An arginine on a helix of holo-[acyl-carrier-protein] synthase, the target here, marks one side of the site considered below. Nearby lie a loop leading into a tryptophan and a lysine, and a stretch carrying a histidine. The binder is a nanobody, and residues are numbered sequentially along each chain, not by an antibody scheme.

Target sequence: MIQGIGVDIIKIERIKKAIERSGKGFIDRVFTIGEQNYCLSMKNKFQHFAVRFAAKEAVLKTFGLGWNSISWKSIEVVNDENGSPMVILHGKIKTVSPGKMFISLSHFEEYAIAFVILEKS

Starting nanobody: QVQLVESGGGLVQAGGSLRLSCGASGTTVSDYDMGWYRQASGKQRELVASIFTDGGTDYADSVKGRFTISRDNAKNTVYLQMNSLKPEDTAVYYCKADDTKDPDGDDYWGQGTQVTVSS

Predicted structure:
């Protein structure tokens, strides 16, 4: 049964400017070491950072009102062996999630979008 | 006013262990993502371990399995247990507190503690 839906869209330029302005400070605050390694290995690194930022926002939206003490890094986007994106939860949010998350990522021109469904088992 | 003070550094033989401590005042360590960074002479500061507000952890590949970050909320202190130390672990180690509410927010840093690993 679907328990929540989250979507977020972001301008890639916003993330690019944040990285260019703050450098490692912004990157280290928002992204896991694994996410950083993946994005920095990619040709379109800012696109990959931006879509992960949107994904974290989308995941937060699936949990509903009053949920505001989650580290950005407790929501990690990884790619499986086939390149498909997945969400890994860390810390206490991992234990309170009522089910499985499904994620889809896309980009077009200057925008990145993430869509998340939370399904109860 | 957040203040962070590192301690526990020193000289140690390769293969040895050290435990670094980061005591906080003016705040509660569980309200921040806490991190340990290191800077070797002539190199850029690098993140080696993080502990998140909700208890999650993250490690650099170079220290996985050897270093453990932990938090003691009663003592308002974050630790870095460093085992199987190598000469390449020689660096100044810094504690950092990150505000999790604002991705563009301010950081707080300690003054650092020297770790020297002799061969």
């Amino acid at each position: 049964m679907i328990q929540g839906i989250g979507v977020d869209i972001i301008k890639i330029e916003r993330i690019k400017k944040a990285i260019e302005r703050s450098g490692k400070g912004f990157i280290d605050r928002v992204f896991t070491i694994g996410e950083q390694n993946y994005c920095l290995s990619m040709k379109n690194k800012f696109q990959h950072f931006a879509v992960r930022f949107a994904a974290k926002e989308a995941v937060l939206k699936t949990f509903g009102l009053g949920w505001n003490s989650i580290s950005w890094k407790s929501i990690e986007v990884v790619n499986d062996e086939n390149g498909s994106p997945m969400v890994i939860l860390h810390g206490k949010i991992k234990t309170v999630s009522p089910g499985k998350m499904f994620i889809s990522l896309s980009h077009f021109e200057e925008y990145a979008i993430a869509f998340v469904i939370l399904e109860k088992s | 006013q957040v203040q962070l003070v590192e301690s526990g550094g020193g000289l140690v033989q390769a293969g040895g262990s050290l435990r670094l401590s980061c005591g906080a005042s003016g705040t509660t360590v569980s309200d921040y993502d806490m991190g340990w960074y290191r800077q070797a002479s002539g190199k850029q500061r690098e993140l080696v371990a993080s502990i998140f507000t909700d208890g999650g952890t993250d490690y650099a590949d170079s220290v996985k399995g050897r270093f453990t970050i932990s938090r003691d909320n009663a003592k308002n202190t974050v630790y870095l247990q460093m085992n199987s130390l190598k000469p390449e672990d020689t660096a100044v180690y810094y504690c950092k507190a990150d505000d999790t509410k604002d991705p563009d927010g301010d950081d707080y840093w300690g003054q650092g503690t020297q770790v020297t690993v002799s061969s």

In the starting design, CDR3 gathers around that arginine, the target's Arg29, while CDR1 and CDR2 meet the target's Ser71, Lys73 and Ser74. Every structure and outcome here is computed, and no affinity has been measured. Each variant adds its substitutions to the incumbent, the best design up to that point, and is compared with it.

## Variant 1: D33L

The binder's Asp33, in CDR1, hydrogen-bonds to the target's Ser71 and lies against Lys73, forming a salt bridge. In terms of predicted binding, D33L is a large step backward. The variant has no reliable pose. Leucine can make neither polar interaction, which probably removes an anchor.

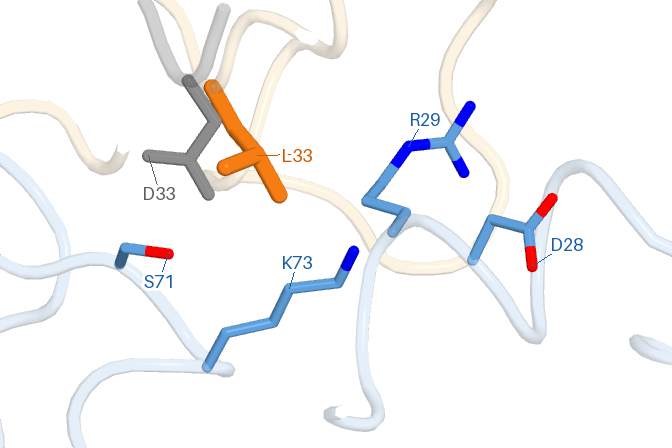
D33L near the target's Arg29, Ser71 and Lys73, with the old side chain gray, the new one orange and target residues blue. Dashes in these pictures mark polar contacts in a single prediction; the description keeps to bonds found in a majority of the models.

## Variant 2: D106E

Asp106 in CDR3 only grazes the target's Arg29. Introduced into the incumbent, D106E produces no net change in predicted binding and is not kept. The glutamate makes no lasting contact, so the position seems too peripheral for extra length to matter.

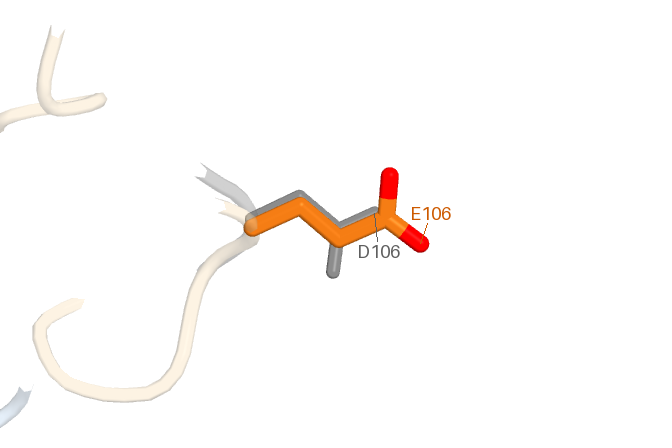
D106E, with no target residue near enough to show.

## Variant 3: F52L

Phe52 in CDR2 rests on the target's Ser71, Lys73 and Ser74. The computed binding outlook for F52L is strongly negative. No dependable pose emerges. Leucine is hydrophobic too, but it probably cannot cover this surface as a broad, flat ring does.

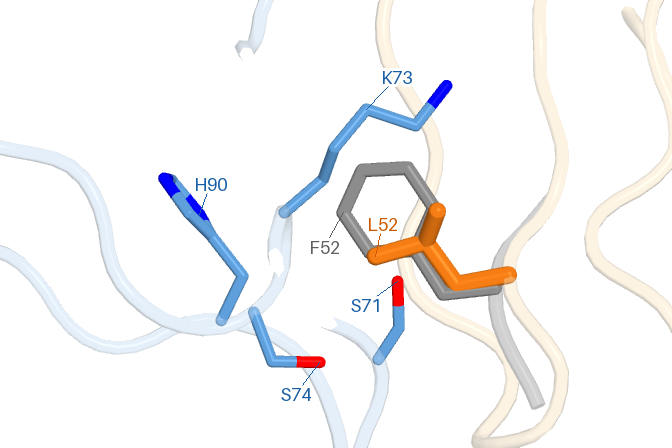
F52L beside the target's Ser71, Lys73, Ser74 and His90.

## Variant 4: D54W

Asp54 in CDR2 hydrogen-bonds to the target's Ser74, and its backbone pairs with that of Lys92. In modelled binding, D54W falls far behind the incumbent. Its placement on the target is uncertain. Tryptophan lacks the carboxylate that suits a serine hydroxyl, and its bulk may also push the paired backbones apart.

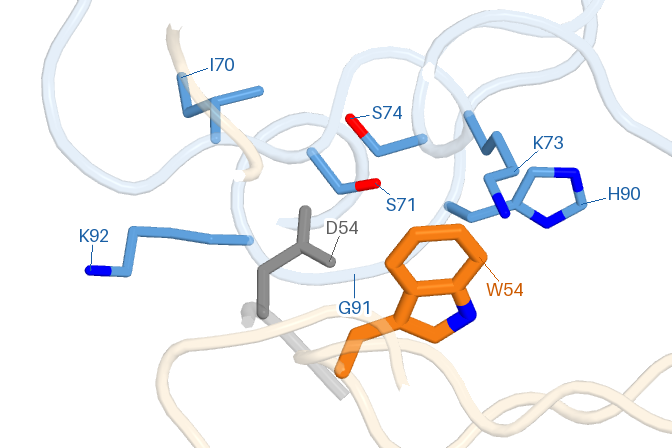
D54W among the target's Ile70, Ser74, His90 and Lys92.

## Variant 5: D99R

Asp99 in CDR3 sits at the fringe of the target's Arg29. D99R produces a loss in predicted binding. The new arginine is just as marginal, so contacts do not explain the result. Reversing the charge near a positive patch of the target may be the cost.

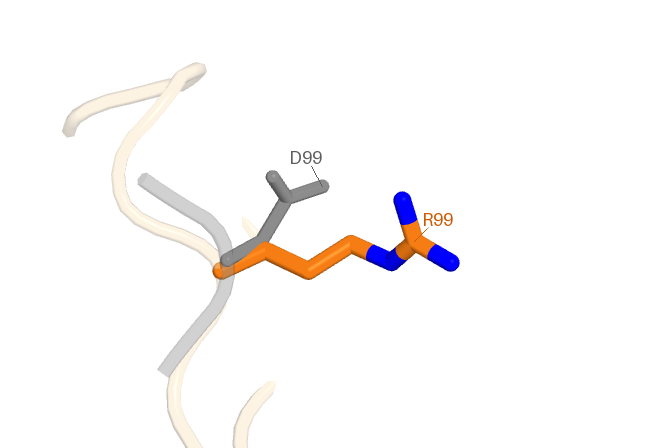
D99R, with no target residue within drawing range.

## Variant 6: P103R

Pro103 in CDR3 nestles against the target's Phe26 and Trp72, and its backbone hydrogen-bonds to Arg29. For P103R, the predicted outlook is negative. The arginine retains Phe26 and the hydrogen bond but leaves Trp72, and the binder's Asp98 slips off Arg29. A compact, rigid ring probably suits this aromatic patch better than a long, charged chain.

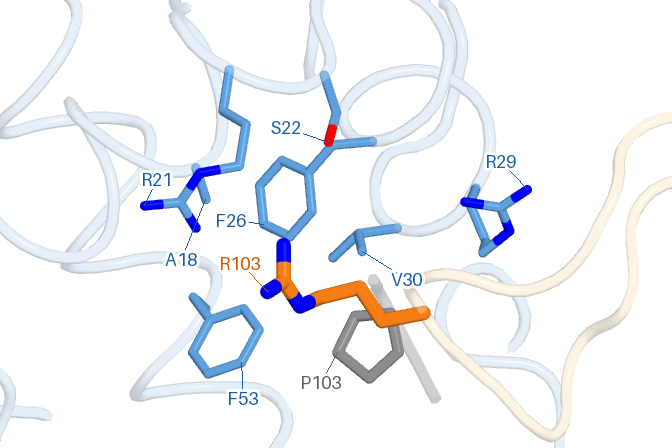
P103R near the target's Phe26, Arg29, Val30 and Phe53.

## Variant 7: D98V

Asp98, early in CDR3, lies against the target's Arg29. In terms of computed binding, D98V is a major setback. Without a trustworthy pose, the cause is open. Valine branches right next to the backbone, which may distort the loop or keep the side chain from reaching Arg29.

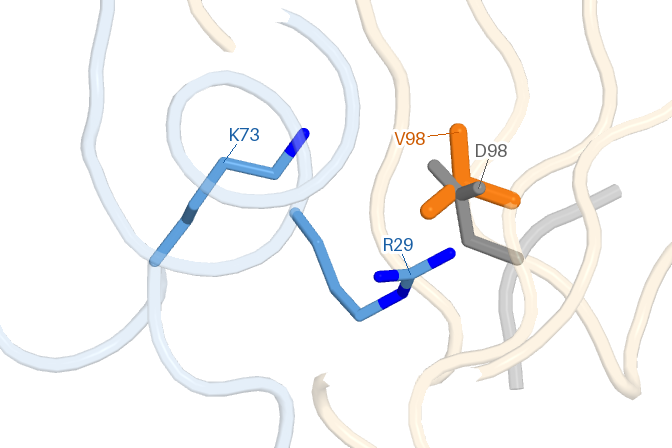
D98V with the target's Arg29 and Lys73.

## Variant 8: G56Q

Gly56 in CDR2 brushes the target's His90 and Gly91. Placed in the incumbent, G56Q produces a large loss in predicted binding. The complex has no well-defined pose. The loop may need a backbone conformation that favors glycine, or may have little room for a side chain.

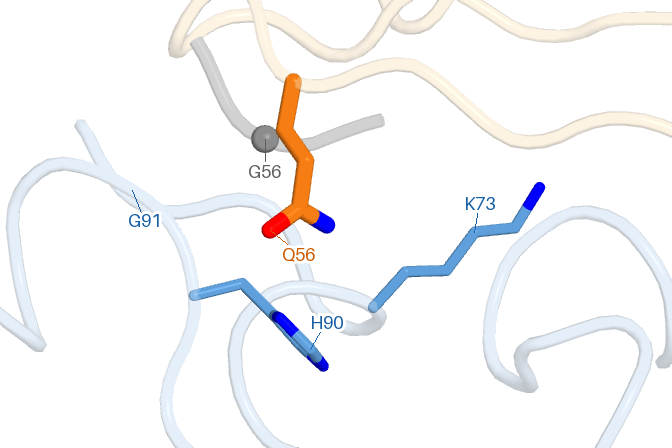
G56Q facing the target's Lys73, His90 and Gly91.

## Variant 9: F52W

The binder's Phe52 covers the target's Ser71, Lys73 and Ser74. The modelled outlook for F52W is positive, and it becomes the incumbent.

Tryptophan keeps those contacts and extends to the target's Thr32 and His90. The binder's Asp54 gains a hydrogen bond to the backbone of Ser71, although its Asp58 comes off Thr32 and its Asp98 off Arg29. Taken with the leucine result, this suggests that the surface rewards a wide aromatic face.

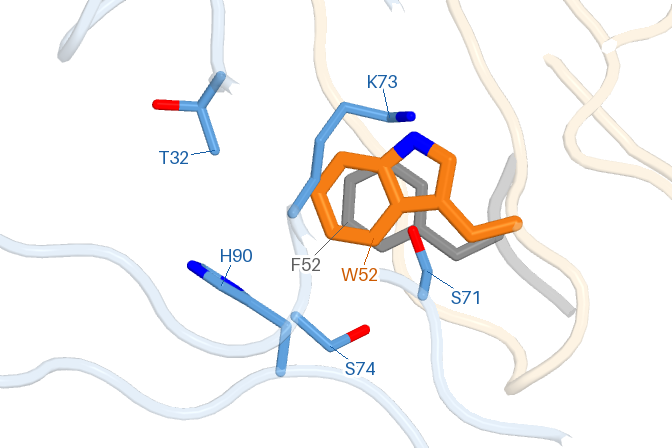
F52W against the target's Thr32, Ser71, Lys73, Ser74 and His90.

## Variant 10: T53I

Thr53 in CDR2 makes only glancing contact with the target's Ser69, Ile70 and Ser71. In terms of predicted binding, T53I is an improvement over the incumbent and is carried forward.

Isoleucine settles against that whole stretch, and the binder's Pro103 gains contact with the target's Phe53. The new side chain keeps threonine's branching but is longer and nonpolar, so it probably fills a gap without reshaping the loop.

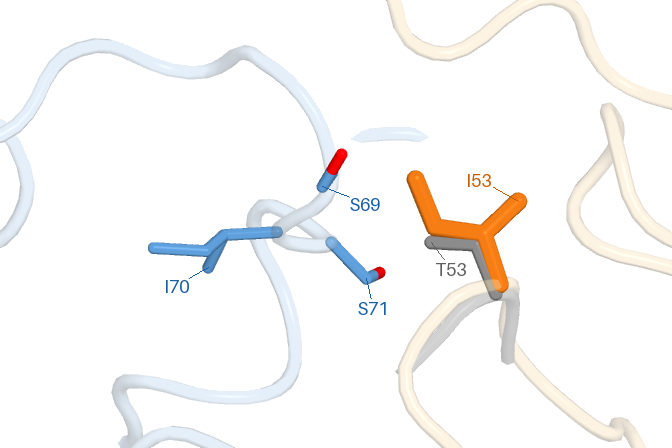
T53I along the target's Ser69, Ile70 and Ser71.

## Variant 11: G105Y

Gly105 in CDR3 hydrogen-bonds through its backbone to the target's Arg29. Introducing G105Y weakens predicted binding.

The tyrosine finds no stable partner, and the hydrogen bond disappears. The binder's Thr100 also loses a backbone hydrogen bond to the target's Trp72, and Pro103 leaves the target's Phe53. The binder's Trp52 regains an intermittent contact with Thr32. Glycine probably allows the turn that holds CDR3 against the target.

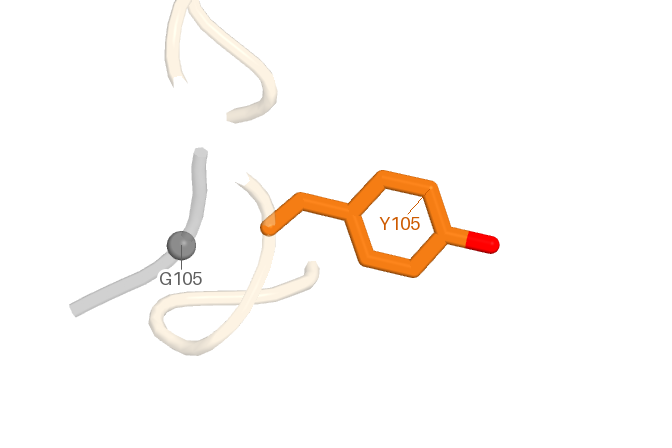
G105Y, with the old binder laid onto the new pose and no target residue close enough to draw.

## Variant 12: S50A

Ser50 in CDR2 scarcely reaches the target's Lys73. The predicted binding outlook for S50A is sharply negative.

Alanine makes no persistent contact. The binder's Asp98 loses a salt bridge to Arg29 and its Thr100 the bond to Trp72, while its Lys96 pairs with the target's Asp28 and Trp52 touches Thr32. The serine's own contact cannot explain so large an effect, though its hydroxyl may help position neighboring binder residues.

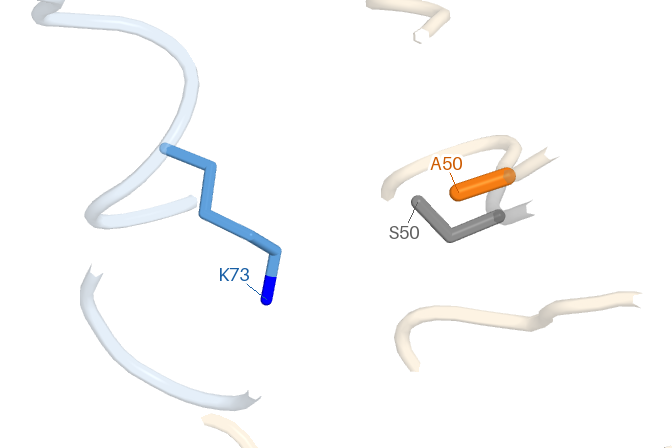
S50A near the target's Lys73.

## Variant 13: D33E

The binder's Asp33 holds its hydrogen bond to the target's Ser71 and its salt bridge to Lys73. In computed binding, D33E is a long step backward.

Glutamate makes both interactions, and the binder's Trp52 touches Thr32. However, the binder's Ile53 leaves Ser71, Thr100 loses its bond to Trp72, and Pro103 leaves the target's Phe53. The extra methylene probably shifts the binder. Since leucine also fares badly, this position appears to need both aspartate's charge and its short reach.

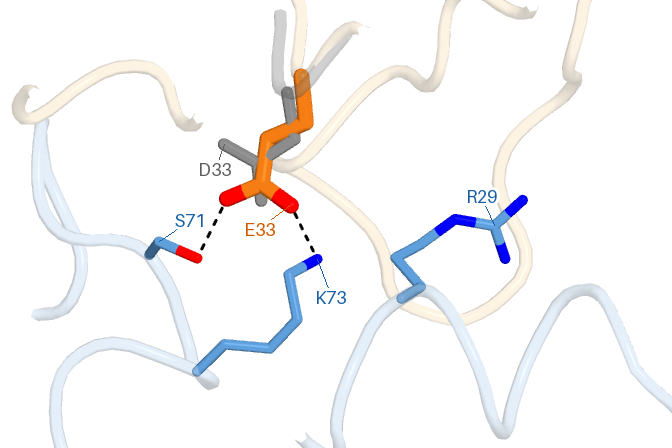
D33E with the target's Arg29, Ser71 and Lys73.

## Variant 14: G105W

The backbone of the binder's Gly105 is hydrogen-bonded to the target's Arg29. Added to the incumbent, G105W produces a loss in modelled binding.

Tryptophan lies against Arg29, and the binder's Trp52 again reaches Thr32. Yet the backbone hydrogen bonds from the binder's positions 100, 103 and 105 are gone, as is Pro103's contact with the target's Phe26. As with tyrosine, a large ring seems to disturb the loop more than it can repay.

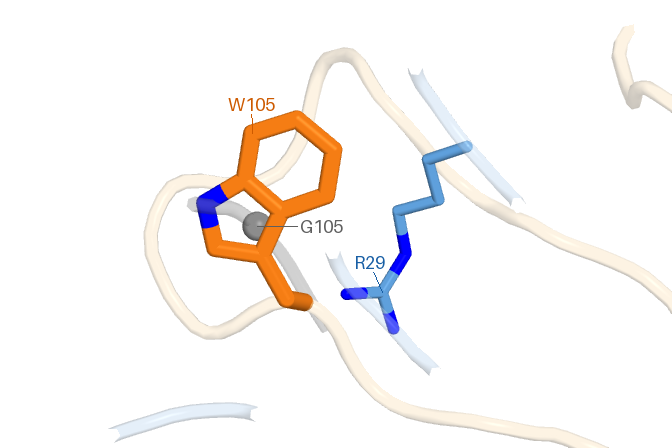
G105W beside the target's Arg29.

## Variant 15: T28I+T100G

The binder's Thr28, in CDR1, has no regular contact with the target, while Thr100 in CDR3 makes a backbone hydrogen bond to the target's Trp72. The computed outlook for T28I+T100G is positive, and both substitutions pass into the incumbent.

Ile28 remains off the interface, and Gly100 pairs backbone to backbone with Trp72. The binder's Lys101 now rests on the target's Trp67, Asp33 on Lys73 and Trp52 on Thr32, while Asp98 loses its salt bridge to Arg29. Glycine may let CDR3 sit closer, but neither substitution is tested alone, so the gain belongs to the pair.

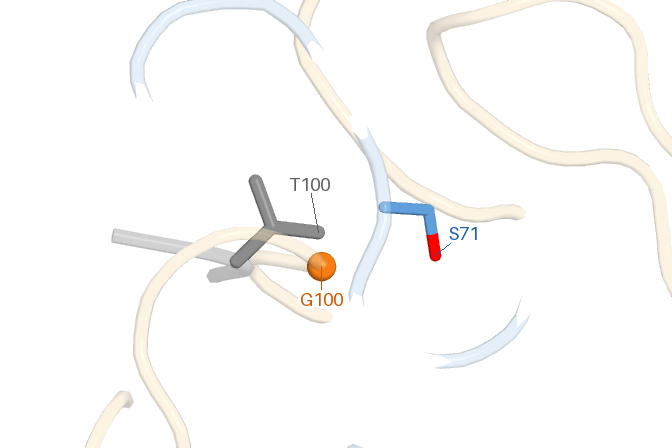
T100G near the target's Ser71.

## Variant 16: D104N

Asp104 in CDR3 skims the target's Phe26 and Arg29. In terms of predicted binding, D104N is neither a gain nor a loss, and the incumbent stands. Asparagine sits just as lightly, though the binder's Lys101 comes off Trp67. The charge here appears to contribute little.

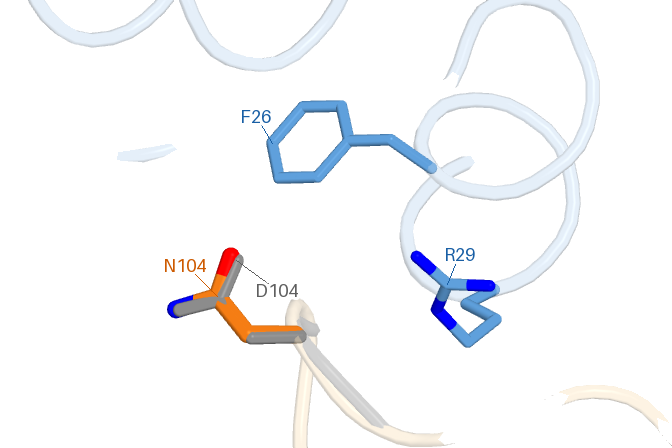
D104N near the target's Phe26 and Arg29.

## Variant 17: D98L

The binder's Asp98 now leans on the target's Arg29 and forms a salt bridge with Lys73. D98L produces no net change in computed binding and is not adopted.

Leucine gives up the salt bridge but lies against the target's Asp28 and Arg29, and the binder's Asp107 also settles onto Arg29. Added packing plausibly offsets the lost charge pair. Valine's poor showing may therefore reflect shape more than charge, although it comes from an earlier incumbent.

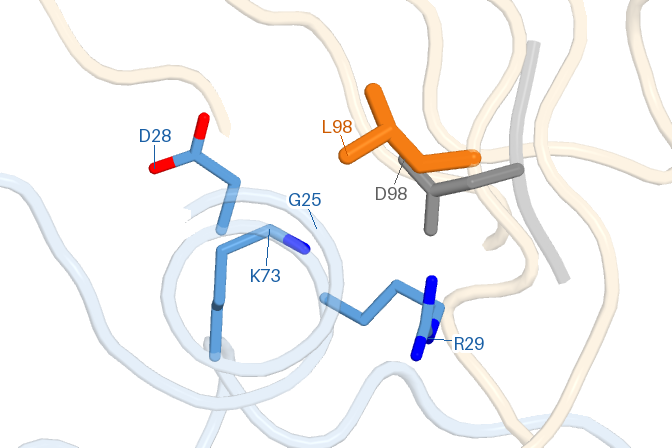
D98L near the target's Gly25, Asp28, Arg29 and Lys73.

## Variant 18: G56F

The binder's Gly56 lies just at the edge of the target's His90 and Gly91. For G56F, the modelled outlook is strongly negative.

Phenylalanine presses against both, and the binder's Asp54 gains a hydrogen bond to the backbone of Lys92. But the binder's Ile53 loses its whole hold on Ser69, Ile70 and Ser71. Together with the glutamine result, this suggests that a bulky side chain here displaces CDR2.

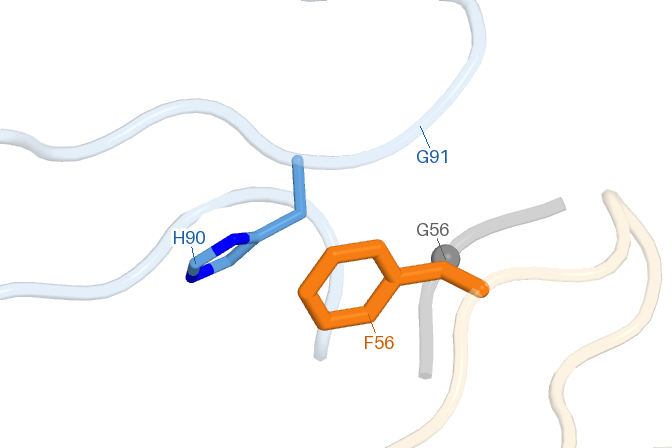
G56F against the target's His90 and Gly91.

## Variant 19: D58N

Asp58 in CDR2 lies against the target's Ile33 and hydrogen-bonds to its backbone. In terms of predicted binding, D58N is a step backward. Asparagine keeps both interactions, so the contacts leave the loss unexplained. A charged carboxylate may simply be the stronger partner for a backbone amide near the start of a helix.

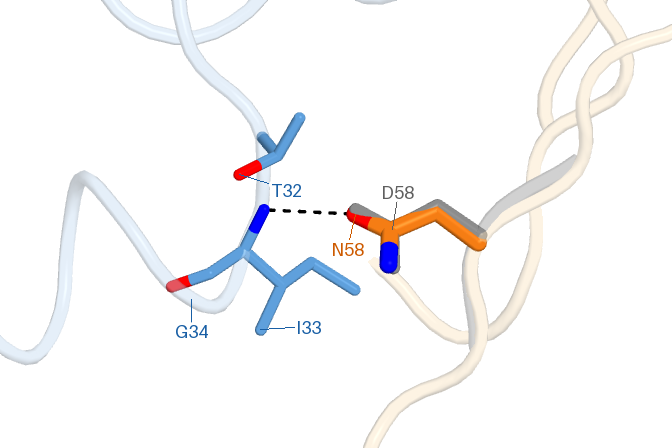
D58N beside the target's Thr32, Ile33 and Gly34.

## The resulting design

The best design overall is variant 15, which carries T28I+F52W+T53I+T100G. It is predicted to bind far better than the starting nanobody, and its interface is modelled with confidence.

Final nanobody: QVQLVESGGGLVQAGGSLRLSCGASGTIVSDYDMGWYRQASGKQRELVASIWIDGGTDYADSVKGRFTISRDNAKNTVYLQMNSLKPEDTAVYYCKADDGKDPDGDDYWGQGTQVTVSS

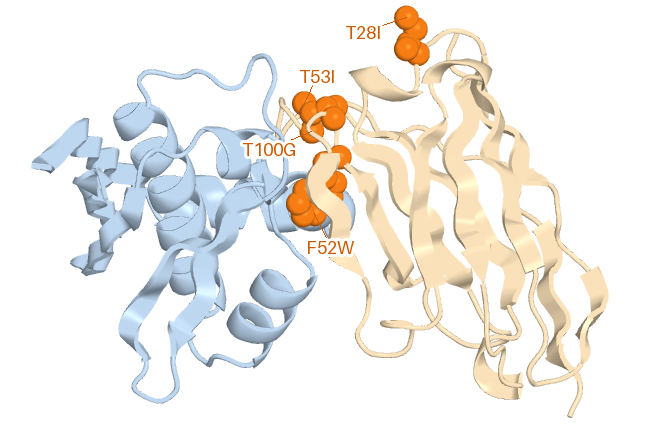
The final complex, with the target pale blue, the binder pale orange and the side chains that differ from the start as orange spheres.

## What this target wants

Around the target's Ser69 to Ser74, the predictions favor closely fitted side chains. The binder needs aspartate at 33 for Ser71 and Lys73, a broad aromatic at 52 that spans to His90, and a nonpolar isoleucine at 53 along the target loop. Aspartate is also preferred at 54, facing Ser74, and at 58, against the backbone of the target's Ile33. Ser50 is worth keeping despite its faint contact.

Around the target's Arg29 and Trp72, the predictions favor a CDR3 that can make backbone hydrogen bonds, with Pro103 on the aromatic patch and glycine at 105. The binder's Gly100 is supported only together with Ile28. Its Tyr37, Leu47 and Asp107 meet the target's Asp28, Ile33 and Arg29 respectively, but remain untested. Binder positions 104 and 106 tolerate the conservative substitutions tried, and 98 accepts leucine.

The predictions argue against bulk at binder positions 54, 56 and 105, arginine at 99 or 103, valine at 98, and leucine at 33 or 52. Even a close match can cost predicted binding, as glutamate at 33 and asparagine at 58 show, and a new contact is a poor trade when it dislodges the rest of its loop.